# Design review: an antibody Fv against an excisionase-family DNA-binding protein

The starting design was an antibody Fv modelled against a DNA binding domain-containing protein of the excisionase family from Desulfopila aestuarii DSM 18488. It sat mainly on one helical stretch of the target, held by the three heavy-chain CDRs and CDR-L3.

Target sequence: MRSDYLEVSAVATRLNVSAHTVYRLIQRNKLESVNVGNKKAIRVLRSSLERFEENRKSQSLISVIY

Starting design: VH: EVQLVQSGAEVKKPGESLRISCKGSGYTFTDYEITWVRQMPGKGLEWMGRILPKYDSTNYSPSFQGHVTISADKSISTAYLQWSSLKASDTAMYYCARDANGEYFPLDYWGQGTLVTVSS VL: DIQMTQSPSSLSASVGDRVTITCRASQSINIALNWYQQKPGKAPKLLIYAASSLQSGVPSRFSGSGSGTDFTLTISSLQPEDFATYYCQQDYDLDYDTFGQGTKVEIK

Every structure and every effect on binding described here was computed, not measured. Binder residues carry H: for the heavy chain or L: for the light, and target residues have no prefix. Numbering runs sequentially along each chain.

H:Glu33 formed salt bridges with Arg24 and Arg28, and H:Asp99 also paired with Arg24, while H:Arg50 put a positive charge close to it. H:Phe105 lay against Arg28. CDR-H2 surrounded His20 and covered Tyr23 with H:Leu52 and H:Tyr55, and the CDR-H1 backbone hydrogen-bonded to Gln27. L:Leu94 and L:Asp95 held the patch formed by Val17, Ser18 and Thr21.

## H:E33Y/H:F105Q

Judged against the starting design, this variant's predicted hold on the target was far looser. It could not be placed reliably, so its new contacts were unknown. Tyrosine could not have kept the salt bridges from H:Glu33 to Arg24 and Arg28, a plausible cause, but the H:Phe105 ring against Arg28 was removed at the same time.

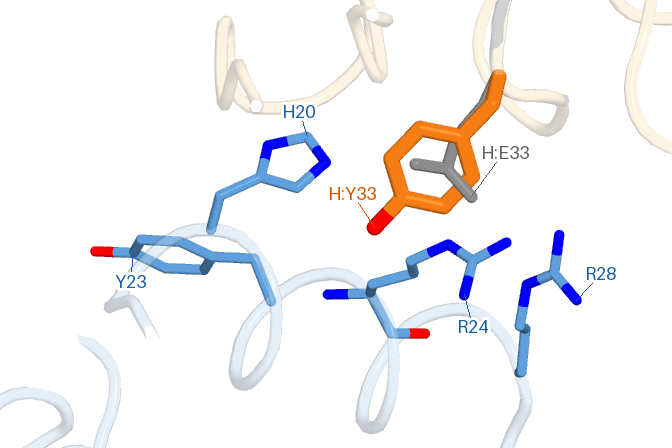
H:E33Y laid onto the earlier pose beside His20, Tyr23, Arg24 and Arg28, with the old side chain gray, the new one orange and target residues blue. Each close-up shows one of several predicted models, with close polar atoms joined by dashes; a bond that most other predictions lack is treated as absent in the text.

## H:Y55L/H:A100Y

This pair was predicted to lower affinity. H:Tyr55 had rested on Tyr23 and Ile42, whereas the smaller leucine reached only Tyr23. In CDR-H3, H:Tyr100 simply kept alanine's backbone hydrogen bond to Arg28. New light-chain contacts with Phe52 and Arg56 did not compensate, and either mutation could have caused the decline.

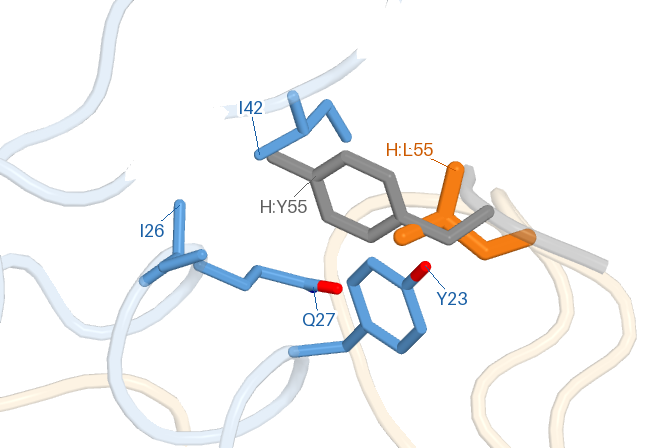
H:Y55L with Tyr23, Ile26, Gln27 and Ile42.

## H:N59E

Under H:N59E, the modelled interface became neither clearly stronger nor weaker. This CDR-H2 position stayed against His20, and glutamate added a hydrogen bond to Ser18. Elsewhere, backbone bonds from H:Thr30 to Gln27 and from H:Ala100 to Arg28 disappeared, so gains and losses may have cancelled. The mutation was not kept.

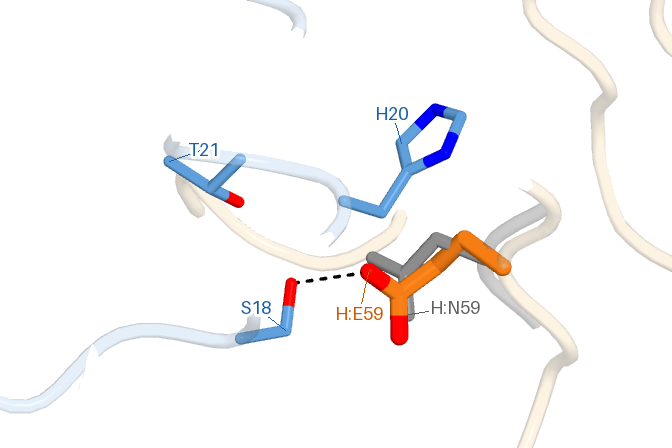
H:N59E with Ser18, His20 and Thr21.

## H:L52D

The predicted hold of H:L52D was far looser than that of the starting design, still the current lead. Leucine had lain against Tyr23 and Gln27, and no dependable binding pose emerged with aspartate. A short, charged side chain was probably costly to bury and a poor cover for the aromatic ring.

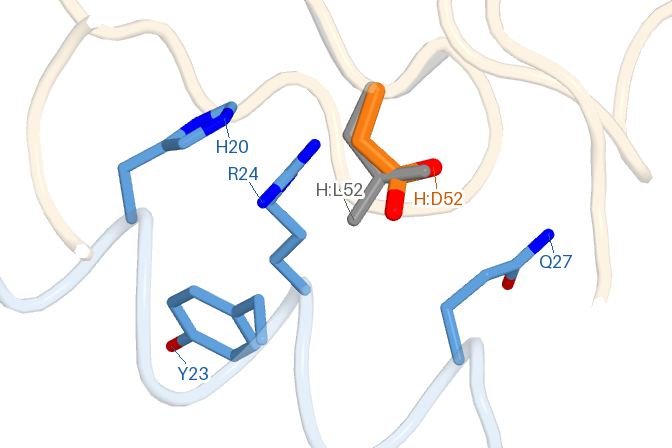
H:L52D laid onto the earlier pose, with His20, Tyr23, Arg24 and Gln27.

## H:R50D

This charge reversal in CDR-H2 was computed to enhance affinity, and the variant became the current lead. Arginine had pressed against His20 and the like-charged Arg24. Aspartate instead hydrogen-bonded to His20 and formed a salt bridge with Arg24, while H:Asp99 gained one with Arg28. Relief of repulsion was a likely reason for the gain, which came despite H:Glu33 losing its bond to His20.

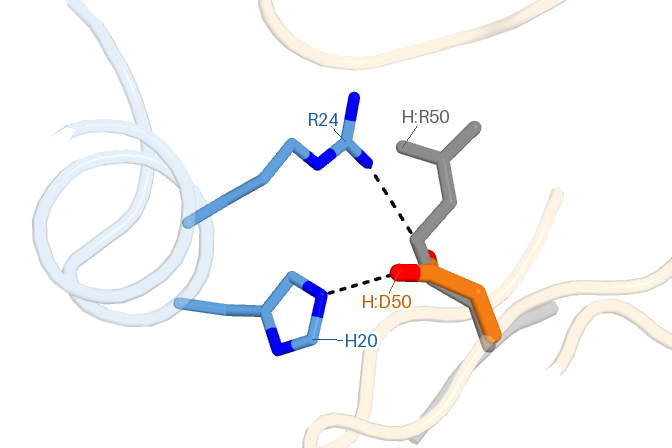
H:R50D with His20 and Arg24.

## L:D91L

With L:D91L, the predicted interface became weaker. Neither residue at this CDR-L3 position made a consistent target contact, so direct interactions did not explain the result. The effect may have been indirect: H:Phe105 left Lys30, L:Tyr92 left Arg56, and L:Ser28 lost a hydrogen bond to Ser63.

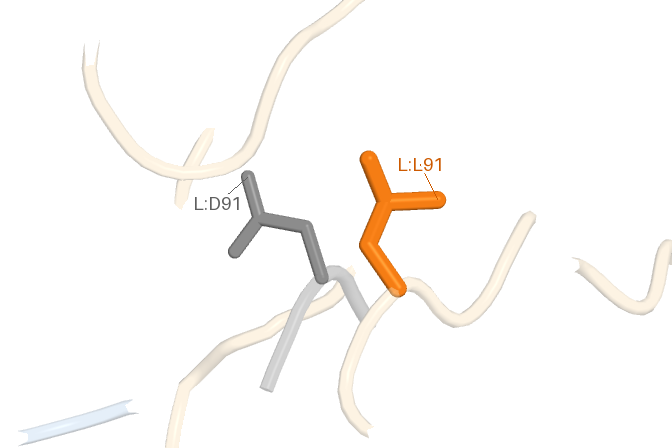
L:D91L, with no target residue near enough to draw.

## L:Y49I/L:D91L

Compared with the current lead, this variant was expected to hold the target more loosely. Framework position L:49 had no stable contact before or after, although L:Leu91 now made a backbone hydrogen bond to Tyr66. Heavy-chain contacts shifted both ways, with H:Glu33 regaining a bond to His20 and H:Thr58 losing one. No clear cause stood out, and the lead was unchanged.

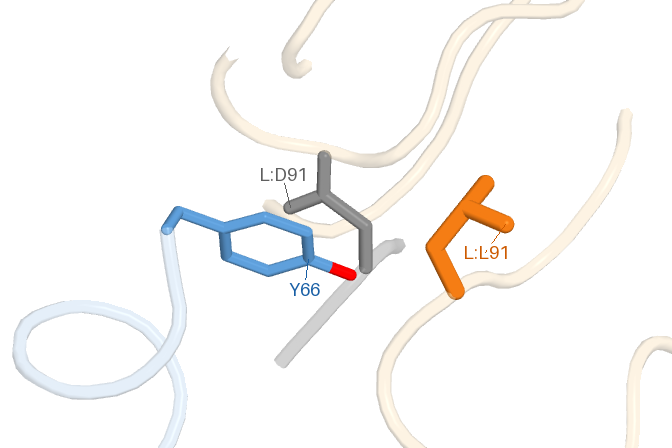
L:D91L with Tyr66.

## H:Y55M/H:F105E/L:N30T/L:D95M

These mutations were predicted to lower affinity sharply. H:Met55 kept Tyr23 and Ile42 but lost Gln27, H:Glu105 gave up Lys30 and formed a salt bridge with Arg28, and L:Thr30 settled against Ser63. L:Met95 still touched Val17 but lost aspartate's hydrogen bonds to Ser18 and Thr21. Losing that polar anchor was a plausible cause, though it was not tested alone.

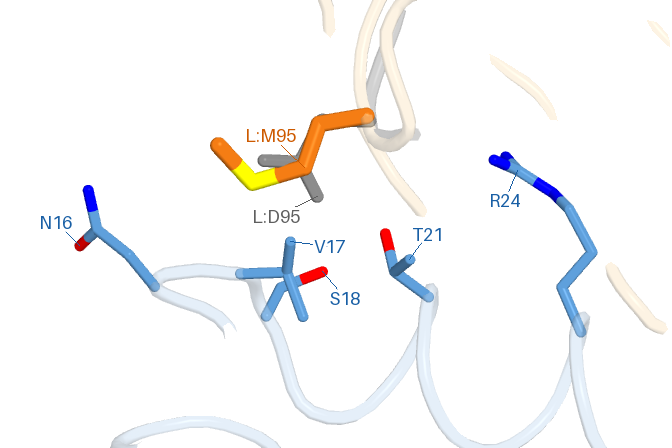
L:D95M with Asn16, Val17, Ser18, Thr21 and Arg24.

## H:N101L

Under H:N101L, the computed interface stayed about as strong as before. In CDR-H3, asparagine had only grazed Gln27 and Arg28, and leucine found no lasting partner. The position appeared to contribute little in this setting, and the lead was retained.

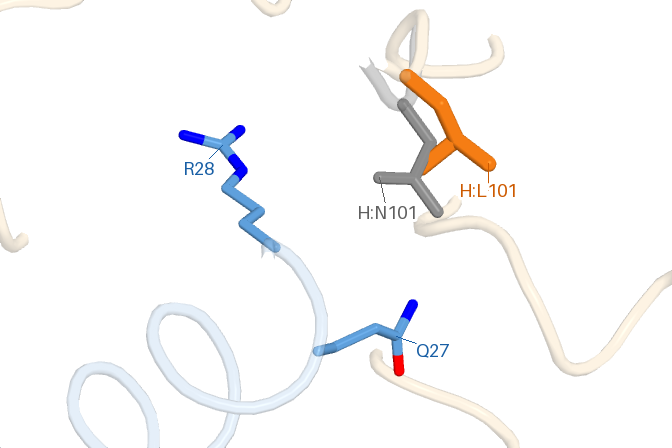
H:N101L with Gln27 and Arg28.

## H:T30S/H:I51Q/H:L52Q/H:N59W

This variant's modelled grip was far looser than the current lead's, and its placement was unreliable. H:Thr30 and H:Ile51 had been marginal contacts, but H:Leu52 had nestled among His20, Tyr23 and Arg24, and H:Asn59 had adjoined His20. A polar residue at H:52 echoed H:L52D, although crowding by tryptophan could also have contributed.

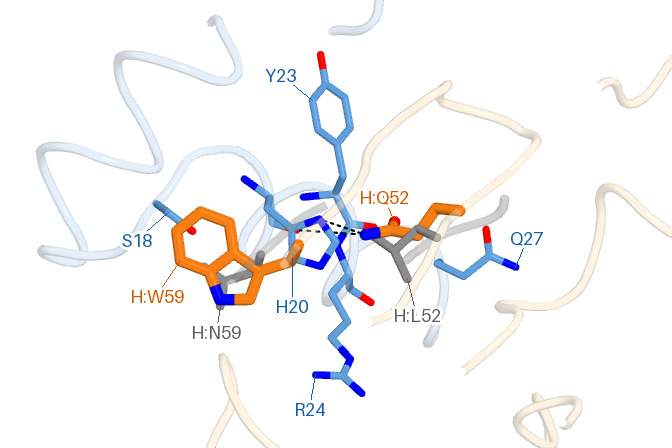
H:L52Q/H:N59W with Ser18, His20, Tyr23, Arg24 and Gln27.

## H:Y55M/H:T58L

The prediction classed this pair as strongly affinity-lowering. H:Met55 kept Tyr23 and Gln27 but exchanged Ile42 for Ile26. H:Leu58 preserved the backbone hydrogen bond to His20, while neighboring H:Ser57 lost its own. These modest shifts did not fully explain so large a drop, and the shape of CDR-H2 may have been disturbed.

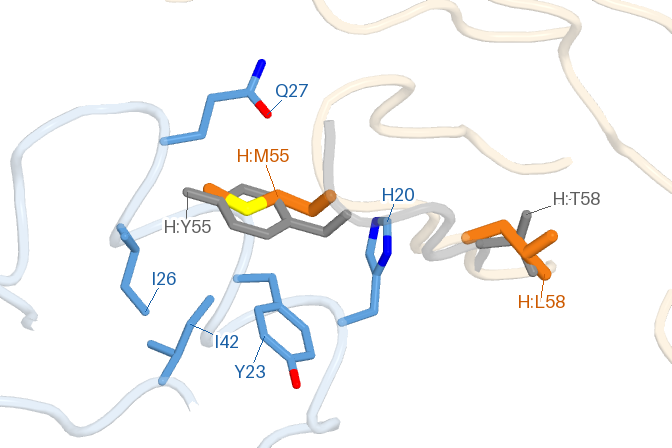
H:Y55M/H:T58L with His20, Tyr23, Ile26, Gln27 and Ile42.

## H:D50Y/H:F105Y

With these tyrosines, the predicted interface was about equally strong, and neither was kept. H:Tyr50 replaced the Arg24 salt bridge with packing and bonded to the His20 backbone. H:Tyr105 stayed on Arg28 and Lys30 and added a bond to the Arg28 backbone. Removing arginine from H:50 may therefore have mattered more than supplying an acid, unless H:Tyr105 masked a loss.

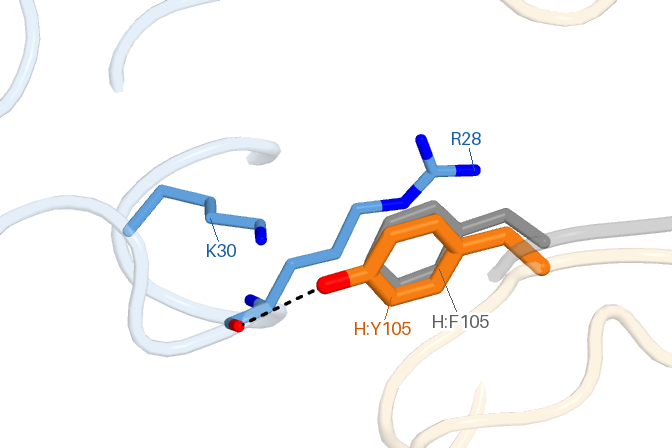
H:F105Y with Arg28 and Lys30.

## H:Y55R/H:S57T

Set against the current lead, this variant's expected hold was much the same, and it was not adopted. H:Arg55 lost Gln27 but still spanned Tyr23 and Ile42, presumably helped by its length. H:Thr57 retained serine's hydrogen bonds to His20 and, being a methyl group larger, also leaned on His20 and Tyr23.

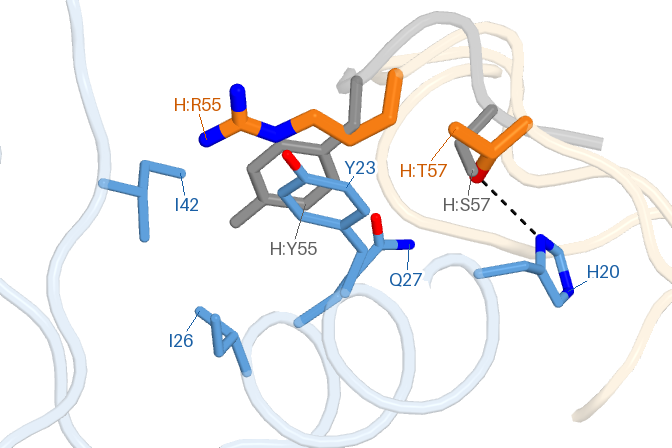
H:Y55R/H:S57T with His20, Tyr23, Ile26, Gln27 and Ile42.

## H:Y32S/H:N101L

This pair was predicted to enhance affinity and joined H:R50D in the current lead. In CDR-H1, serine only brushed Gln27, as tyrosine had, and H:Leu101 again lacked a stable contact. Contacts with Lys30 and Ser63 were lost elsewhere, leaving the gain unexplained. Since H:N101L alone had been neutral, the benefit probably came from H:Y32S or from the pairing.

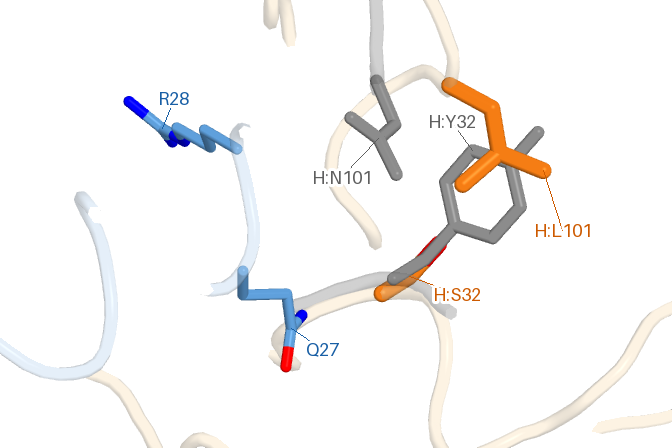
H:Y32S/H:N101L with Gln27 and Arg28.

## H:G102N/H:E103R/L:Y49I/L:D91L

Under these mutations, the modelled interface became stronger, and all four were kept. Both light-chain positions had lacked stable contacts; now L:Ile49 rested on Tyr66, and L:Leu91 skimmed Ile65 and Tyr66. In CDR-H3, position H:102 remained unengaged, and H:103 traded a faint contact with Lys30 for one with Arg28. H:Glu33 regained its bond to His20, though it lost its Arg28 salt bridge and H:Phe105 left Arg28 too.

Aliphatic side chains may have suited the target's hydrophobic C-terminus. However, the light-chain pair had been unfavorable earlier, so any benefit apparently depended on the heavy-chain mutations made here or just before.

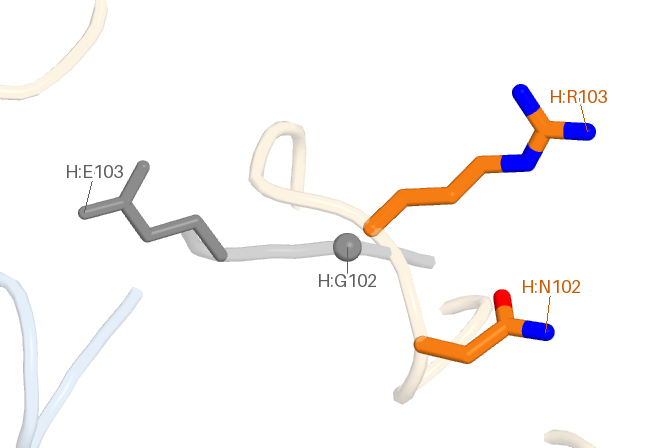
H:E103R/H:G102N with the old binder laid onto the new pose and no target residue near enough to draw.

## The resulting design and the target's preferences

The best design carried H:Y32S/H:R50D/H:N101L/H:G102N/H:E103R/L:Y49I/L:D91L. Its predicted binding was far better than the starting design's, with moderate confidence in the interface.

Final design: VH: EVQLVQSGAEVKKPGESLRISCKGSGYTFTDSEITWVRQMPGKGLEWMGDILPKYDSTNYSPSFQGHVTISADKSISTAYLQWSSLKASDTAMYYCARDALNRYFPLDYWGQGTLVTVSS VL: DIQMTQSPSSLSASVGDRVTITCRASQSINIALNWYQQKPGKAPKLLIIAASSLQSGVPSRFSGSGSGTDFTLTISSLQPEDFATYYCQQLYDLDYDTFGQGTKVEIK

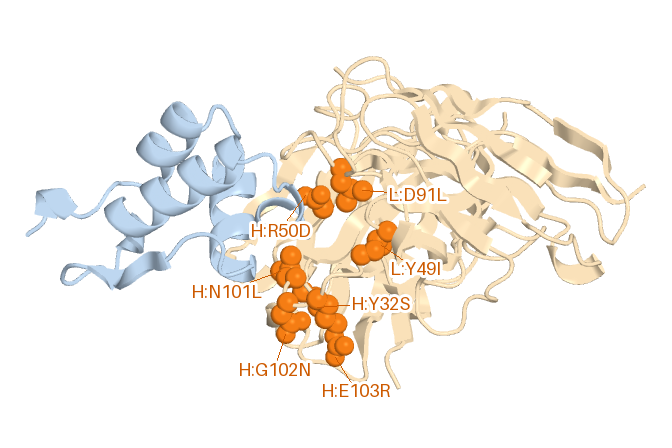
The whole final complex, with the target pale blue, the binder pale orange and side chains that differ from the start as orange spheres.

The predictions favored an acidic surface facing Arg24 and Arg28, supplied by H:Glu33, H:Asp50 and H:Asp99, although tyrosine at H:50 was tolerated alongside H:F105Y. Around His20 and Tyr23, they favored hydrophobic H:Leu52, a small hydroxyl side chain at H:57, and tyrosine at H:55, or arginine when paired with H:S57T. L:Asp95 provided hydrogen bonds to Ser18 and Thr21. In the final model, H:Leu101 lay across Arg24, Gln27 and Arg28, while L:Asn34, L:Ile49, L:Ala50, H:Tyr104 and H:Pro106 gathered around Tyr66.

The predictions argued against arginine at H:50, a polar or acidic residue at H:52, and L:D91L without the accompanying heavy-chain mutations. Less certainly, because the evidence came only from combinations, they also disfavored leucine or methionine at H:55, leucine at H:58, and removal of the acids at H:33 and L:95.